A β-sheet face is an awkward thing to bind, because its nonpolar patches lie among threonines and charged side chains, and a partner has to cover the one kind while accommodating the other. That was the problem posed by this site on a bacterial PaaI family thioesterase, and the binder was a 65-residue miniprotein. All structures and binding effects described here were predicted by a model, and none was measured at the bench.

Target sequence: MNTPIKDHPANPFEGEAPGILFGLPMPMARAMKLSGERIGDDRAQIRMGFQPDQANSRGDVHGGAIASLLDCALASACRSHDPTAFGVATIDLTLHYVSAGSGDLIATAHCERRGRSISFARGEVRSEDGTLVALATGTFKLMARSPAQA

Starting binder: MSKDEEYRELHKEQLRRVMGKKAVEVVQEDKEKAKALTRKNMKNFPKITEDDLDDIVDFARIVMS

Predicted structure:
Amino acid sequence: MNTPIKDHPANPFEGEAPGILFGLPMPMARAMKLSGERIGDDRAQIRMGFQPDQANSRGDVHGGAIASLLDCALASACRSHDPTAFGVATIDLTLHYVSAGSGDLIATAHCERRGRSISFARGEVRSEDGTLVALATGTFKLMARSPAQA
Amino acid sequence: MSKDEEYRELHKEQLRRVMGKKAVEVVQEDKEKAKALTRKNMKNFPKITEDDLDDIVDFARIVMS
Repeated sequence: MNTPIKDHPANPFEGEAPGILFGLPMPMARAMKLSGERIGDDRAQIRMGFQPDQANSRGDVHGGAIASLLDCALASACRSHDPTAFGVATIDLTLHYVSAGSGDLIATAHCERRGRSISFARGEVRSEDGTLVALATGTFKLMARSPAQA
Repeated sequence: MSKDEEYRELHKEQLRRVMGKKAVEVVQEDKEKAKALTRKNMKNFPKITEDDLDDIVDFARIVMS
């Protein structure tokens, strides 16, 4: 394999316990079966394991679950430069649903601009077969975490 | 529409909600006026504080260019 290592960020959080997402306690991640797969260089990738409880009336993944997945992925991209140093609050999230989502879904996100405290990101969700399920943009506020406040 | 254009349109919609339409309309011409108008819109976004306005307006100037 001749893949350039410098363009493939490591996942220092591989093997995280349920309810932890890229080093932060996040009970929603347990409930939704979110697995952090990659983080770094202003990017994040999260897999959401399919669950019957996430299905809409047709058996496809519910749009609300897709929105939650994208929220987590975009926020993770925004803290990717120092993942345990920041909490992230969502200010605004805008989604464009493209296709039905089925099975496991994979979100990829990119922090497009990191300001002093406000970051802006984009992301998408695809099924494992590559079908584009949804697009999103978001505005996020990063808040430093400290040992005394954690 | 290309995917990059779709993301840009989503960012424009988002900025109109966060800043208010008028602030977005003037952001290229008058950054301080855009900040003042965004400040008036902040009541709808209580997590945004005065110290955040430059970040928001600066991104809007990129997106709206």

Below, residues numbered up to 65 belong to the binder, and those from 89 upward to the target. In the starting complex, binder helix 1 lay across the sheet, with Y7 and L10 against L135 and T137, and with K3, D4 and R17 paired with E124, R122 and D92, respectively. A binder loop touched I91. Helix 4 placed D52 and D55 by the target's G115 to I118 segment, and F59 against R113 and F120. Each trial was made on, and compared with, the best design so far, which I call the working design.

Trial 1, D52S, made the design less likely to bind, by the model. The aspartate in helix 4 had formed a hydrogen bond to S117 and a salt bridge to K141 while resting against I118. Serine kept S117 and I118 but lost K141, which suggests that the charge pair mattered.

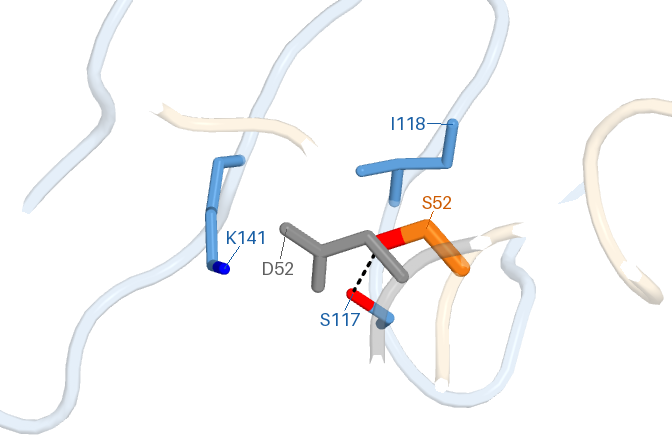
D52S beside target S117, I118 and K141, with the old side chain gray, the new one orange and target residues blue. Here and below, any dashes link polar atoms that lie close in one sampled model; the text counts only contacts that most of the models share.

Trial 2 put D52Y at the same position, and predicted binding again became less likely. Tyrosine held on to I118 alone, and the binder loop lost some contact with I91. Extra bulk apparently could not stand in for the carboxylate.

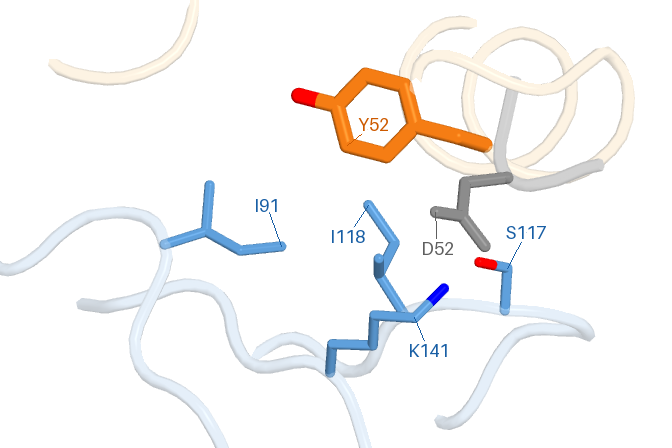
D52Y with target I91, S117, I118 and K141.

With D4Y in trial 3, the model judged binding less likely. Near the start of helix 1, D4 had formed a salt bridge with R122, whereas tyrosine only grazed that arginine. Losing the charge pair is the simplest explanation, though contacts around I91 and R116 also shifted.

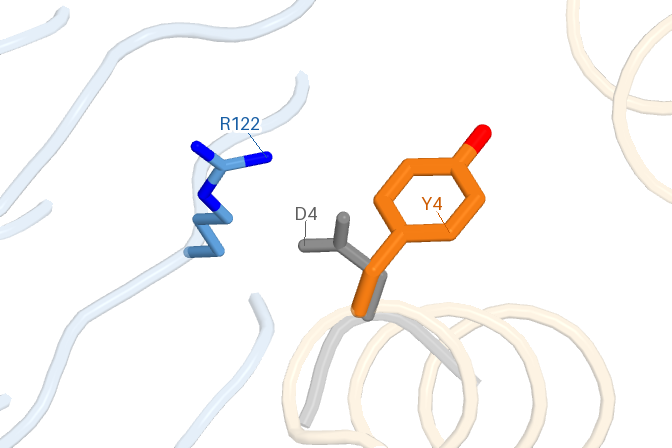
D4Y next to target R122.

Trial 4 combined L10T/I48F, giving a design far less likely to bind in the prediction. L10 had spanned T94, H96, L135, A136 and T137, and the shorter threonine reached only T94 and T137. In the loop, F48 touched I91 as isoleucine had. Thinner coverage of the sheet is a plausible cause, but neither substitution was tried alone.

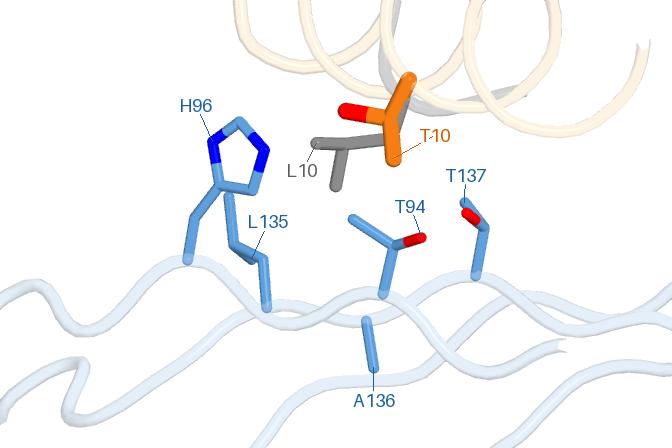
L10T among target T94, H96, L135, A136 and T137.

Trial 5, K3R, made the design more likely to bind, by the model. Like lysine, arginine paired with E124, lay against L135 and sat near the like-charged R126. The contacts therefore do not explain the gain, although a guanidinium group can engage a carboxylate especially well. K3R was carried into the working design.

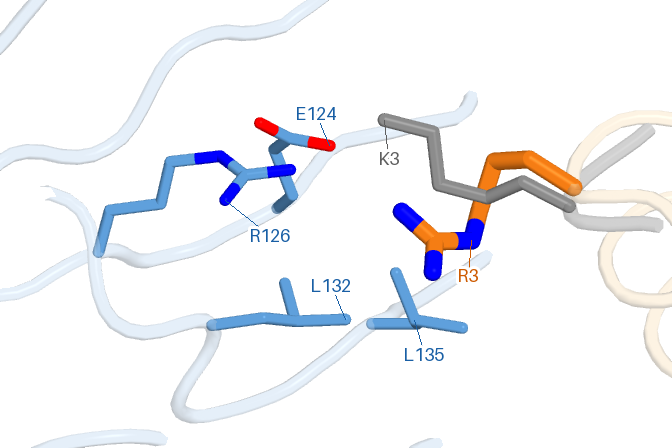
K3R with target E124, R126, L132 and L135.

H11E, in trial 6, left the modelled likelihood of binding about the same. Histidine, midway along helix 1, had hydrogen-bonded to E112 and touched T137. Glutamate kept T137 and paired with R122 instead, while binder R8 picked up E112. This looked like an even exchange of polar partners, and it was not kept.

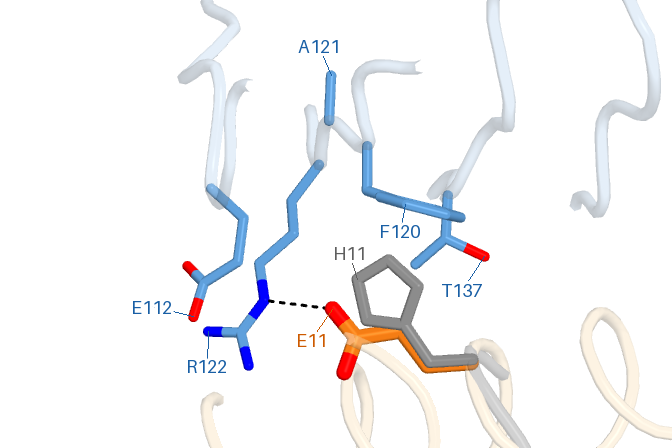
H11E near target E112, F120, R122 and T137.

Trial 7 tried H11F, and the model found the design more likely to bind. Phenylalanine gave up the hydrogen bond to E112 but stayed against E112 and T137 and also reached F120, A121 and R122. Nearby, Q14 gained hydrogen bonds to T137 and the G138 backbone. Despite its charged rim, this patch seemed to reward a broad nonpolar ring, perhaps because glutamate and arginine have stems that a ring can lean on. The working design now carried K3R/H11F.

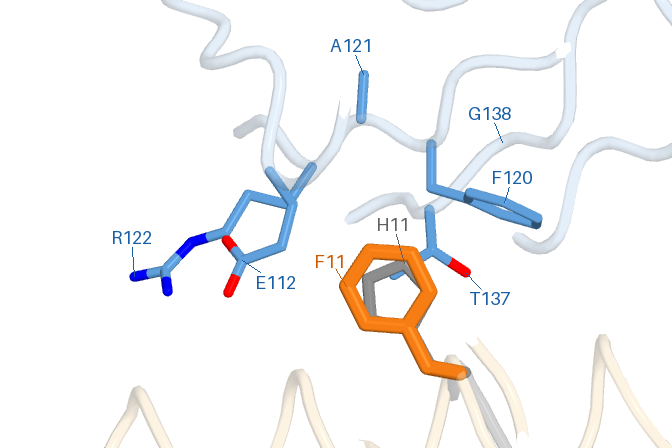
H11F among target E112, F120, A121, R122 and T137.

Trial 8 repeated D52S on this background, where it made predicted binding far less likely. Serine again kept S117 and I118 and lost K141, and this time V18 also came away from I91 and D92. The result supported a role for the salt bridge, though the contacts do not clearly explain the larger penalty.

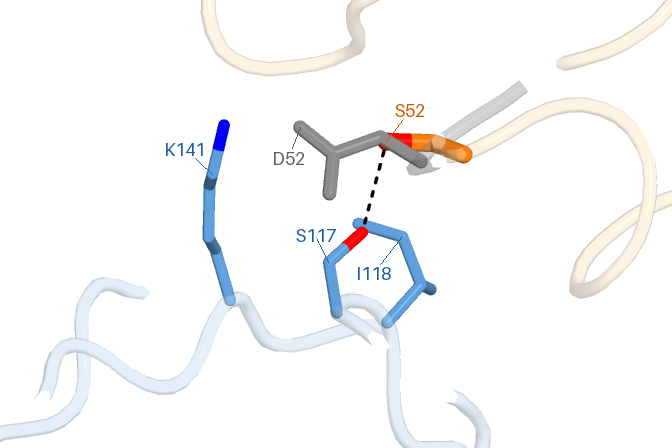
D52S with target S117, I118 and K141.

After F11M in trial 9, the design was less likely to bind, according to the model. Methionine touched only T137, abandoning the ring's contacts with E112, F120, A121 and R122. Being hydrophobic was apparently not enough here without the flat, wide shape.

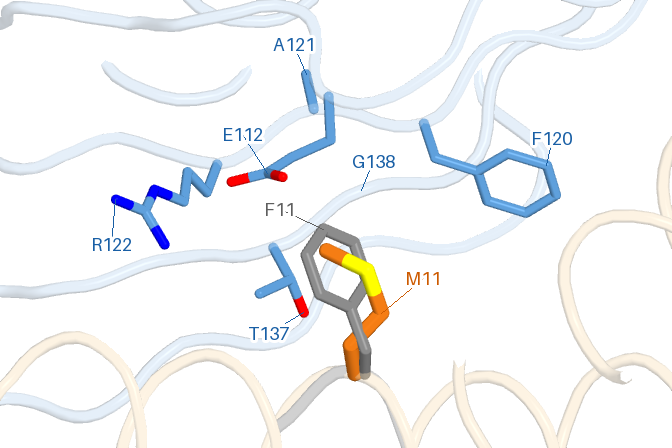
F11M beside target E112, F120, A121, R122 and T137.

Trial 10, F59R, lowered the computed likelihood of binding. In helix 4, phenylalanine had rested against E112, R113 and F120. Arginine kept the latter two and formed a salt bridge with E112, but I56 lost F120 and I62 lost R113. The new charge pair probably could not repay the looser fit around it.

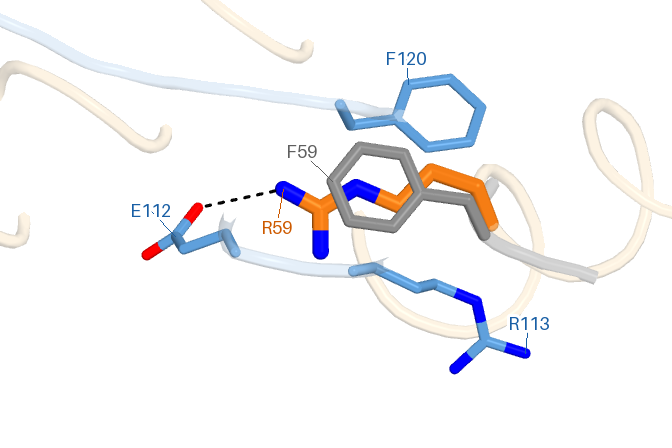
F59R with target E112, R113 and F120.

Trial 11 paired L10S/D55N, and by the model binding became less likely. Serine hydrogen-bonded to T137 but left the rest of leucine's patch uncovered. D55 had hydrogen-bonded to the backbone of R116, S117 and I118, a natural job for a carboxylate facing loop amides. Of these bonds, asparagine kept only the one to I118, while adding one to R113. Either substitution could have been responsible.

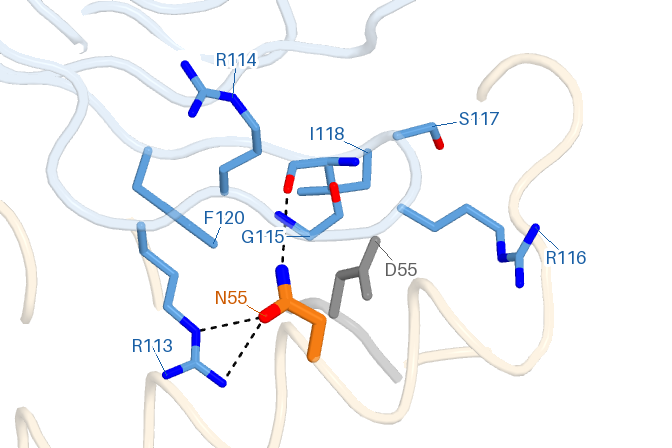
D55N beside target R113, G115, R116, S117 and I118.

With Y7D/D55W in trial 12, the design was far less likely to bind in the model. Y7 had lain against R122, G123 and L135 and hydrogen-bonded to the G123 backbone. Aspartate replaced this with a salt bridge to R122, close to the like-charged E112. Tryptophan touched R113, G115 and I118 but made none of D55's backbone bonds. The binder shifted on the target and R3 lost E124 and L135, so the damage spread beyond the two sites and cannot be assigned to either.

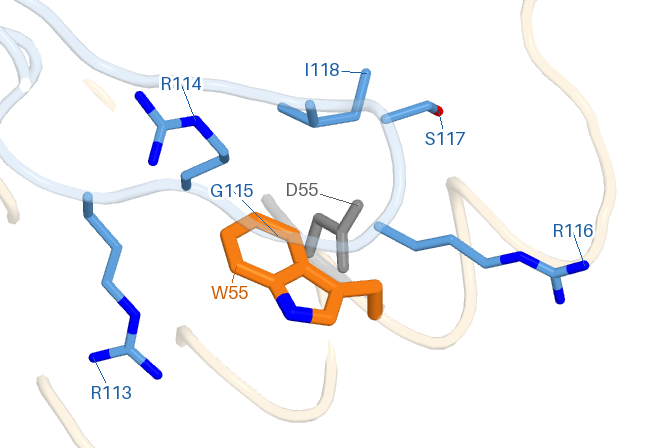
D55W with target R113, G115, R116, S117 and I118.

Trial 13, L10Y, left the design about as likely to bind as before, by the model. Tyrosine kept H96 and L135 but lost T94, A136 and T137, while Y7 regained T137. Both the threonine and serine variants had lost H96 and L135, so these may be the contacts that count at position 10. The working design kept leucine.

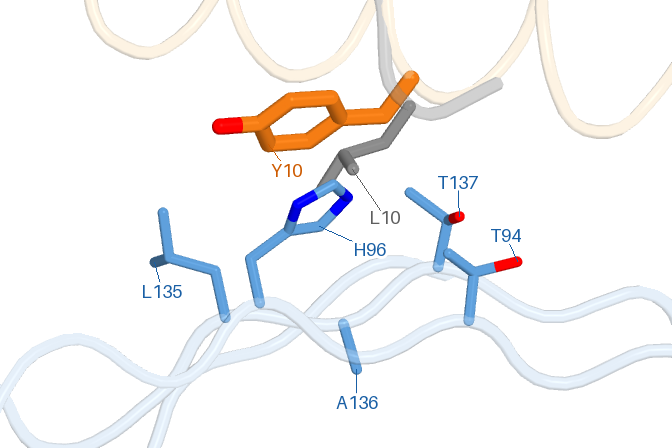
L10Y among target T94, H96, L135, A136 and T137.

Q14H, in trial 14, made modelled binding less likely. Glutamine in helix 1 had formed a web of hydrogen bonds with D92, T94, T137, G138 and T139, much of it to backbone. Histidine retained only those to T94 and T139, and E6, L10 and V18 each lost some contact. The rigid ring may have fitted poorly between helix and sheet.

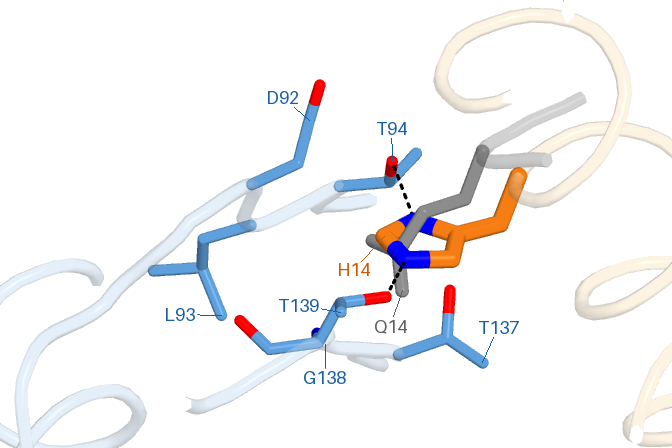
Q14H with target D92, T94, T137, G138 and T139.

Trial 15 brought F11L/V18H, which the model judged far less likely to bind. Leucine, like methionine before it, reached only T137 out of phenylalanine's patch. Histidine at 18 kept D92 and exchanged I91 for a hydrogen bond to T139. The result fits a preference for the ring at 11, although V18H may have added to the loss.

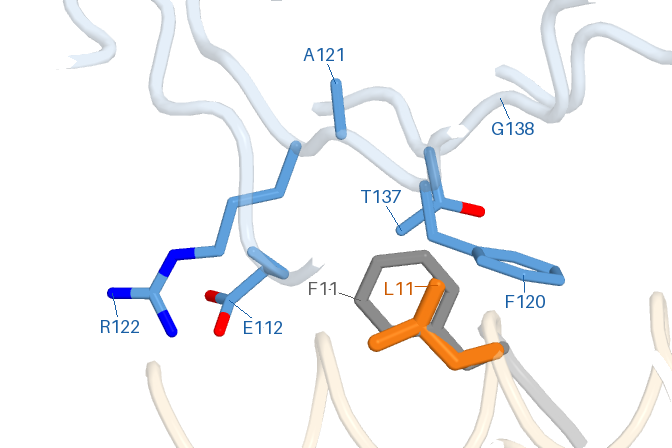
F11L near target E112, F120, A121, R122 and T137.

In trial 16, D55Y gave a design less likely to bind in the prediction. Tyrosine spread over R113, R114, G115, I118 and F120 and bonded to the R114 and G115 backbone, but aspartate's bonds to R116, S117 and I118 were gone. Binder D54 also lost a salt bridge to R116. As a lone substitution, this suggested that aspartate's fit to the loop was worth more than wider contact.

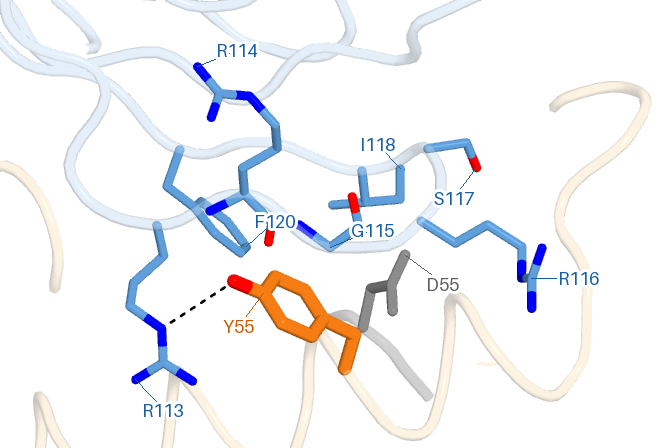
D55Y along target R113 to I118, with F120.

Trial 17, R17S, made little difference to the predicted likelihood of binding. Arginine had paired with D92 and hydrogen-bonded to T94, while serine simply hydrogen-bonded to D92. This salt bridge in helix 1 seemed dispensable, perhaps because the new bond compensated. The substitution was not carried forward.

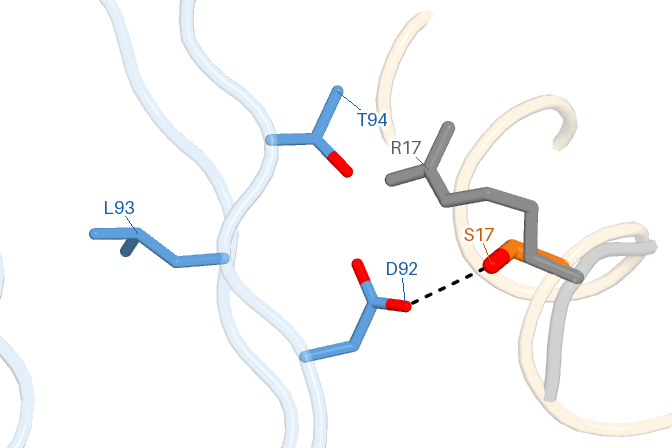
R17S beside target D92, L93 and T94.

Y7Q/D55L, in trial 18, left the design far less likely to bind, by the model. Glutamine kept R122 and the bond to the G123 backbone but lost tyrosine's close fit against G123 and L135. Leucine touched R113, G115, I118 and F120, yet its side chain could not hydrogen-bond to the loop. D4 also lost its salt bridge to R122. Both substitutions plausibly contributed, in unknown shares.

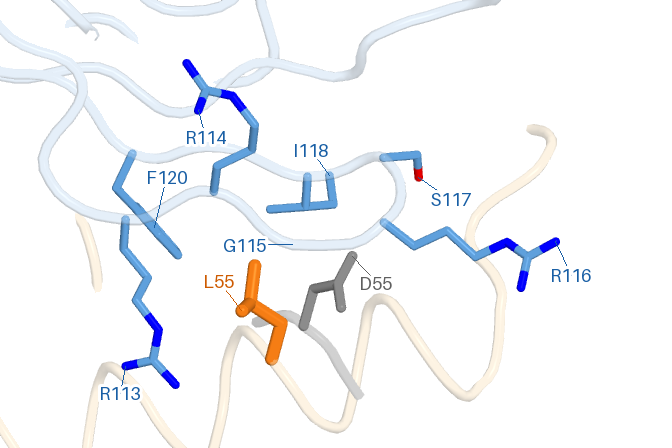
D55L with target R113, G115, R116, S117, I118 and F120.

Trial 19 combined L10I/Q14G, and by the model the design was more likely to bind. Isoleucine kept T94, H96, L135 and T137, lost A136, and hydrogen-bonded to T137 through its own backbone. Glycine gave up glutamine's whole network and only brushed D92 and T94, while neighbouring E13 came against T94 and hydrogen-bonded to H96. Removing the side chain may have let the helix settle differently and avoided the cost of burying a polar group, a cost histidine would still have paid. Neither substitution was isolated, so the credit belongs to the pair, and both were kept.

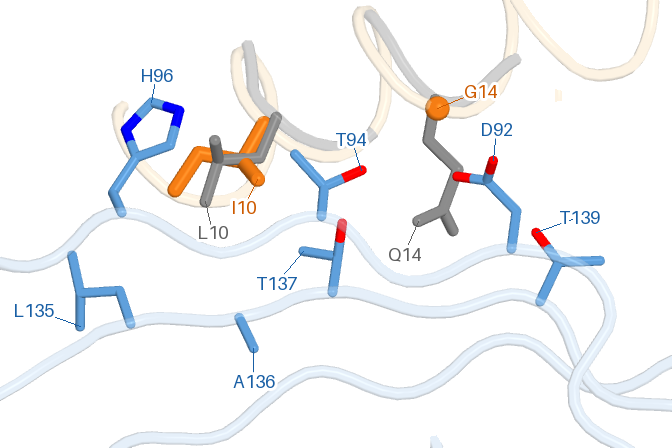
L10I/Q14G with target D92, T94, H96, L135, T137 and T139.

The best design overall carried K3R/L10I/H11F/Q14G. By the model it was far more likely to bind than the starting binder, and its interface was predicted with confidence.

Final binder: MSRDEEYREIFKEGLRRVMGKKAVEVVQEDKEKAKALTRKNMKNFPKITEDDLDDIVDFARIVMS

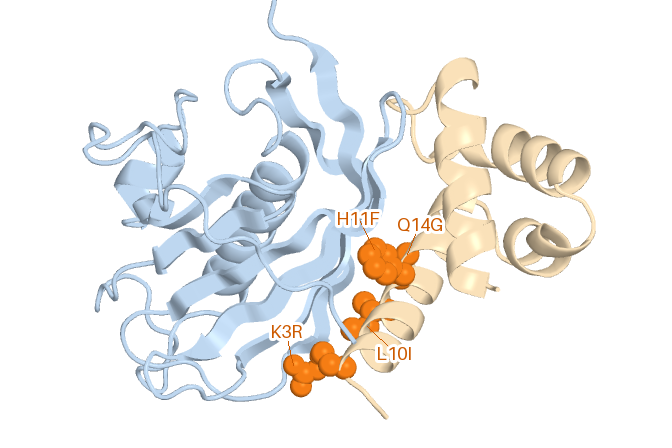
The whole final complex, with the target pale blue, the binder pale orange and side chains that differ from the start as orange spheres.

On helix 1, the predictions favored broad nonpolar coverage of the sheet: phenylalanine at 11 between E112, F120, R122 and T137, and a side chain at 10 large enough to reach H96 and L135. Tyrosine at 7 probably belonged with them, though it was only replaced in paired trials. At the helix's start, they favored arginine at 3 facing E124 and aspartate at 4 facing R122. Glycine suited position 14, at least alongside I10, and position 17 tolerated serine.

On helix 4, the predictions favored aspartate at 52 for K141, aspartate at 55 for the R116 to I118 backbone, and phenylalanine at 59 against R113 and F120. The changes to avoid were trading the aspartates at 4, 52 or 55 for neutral or bulky residues, putting an aliphatic chain at 11, histidine at 14 or arginine at 59, and probably shrinking 7 or 10 to a small polar side chain.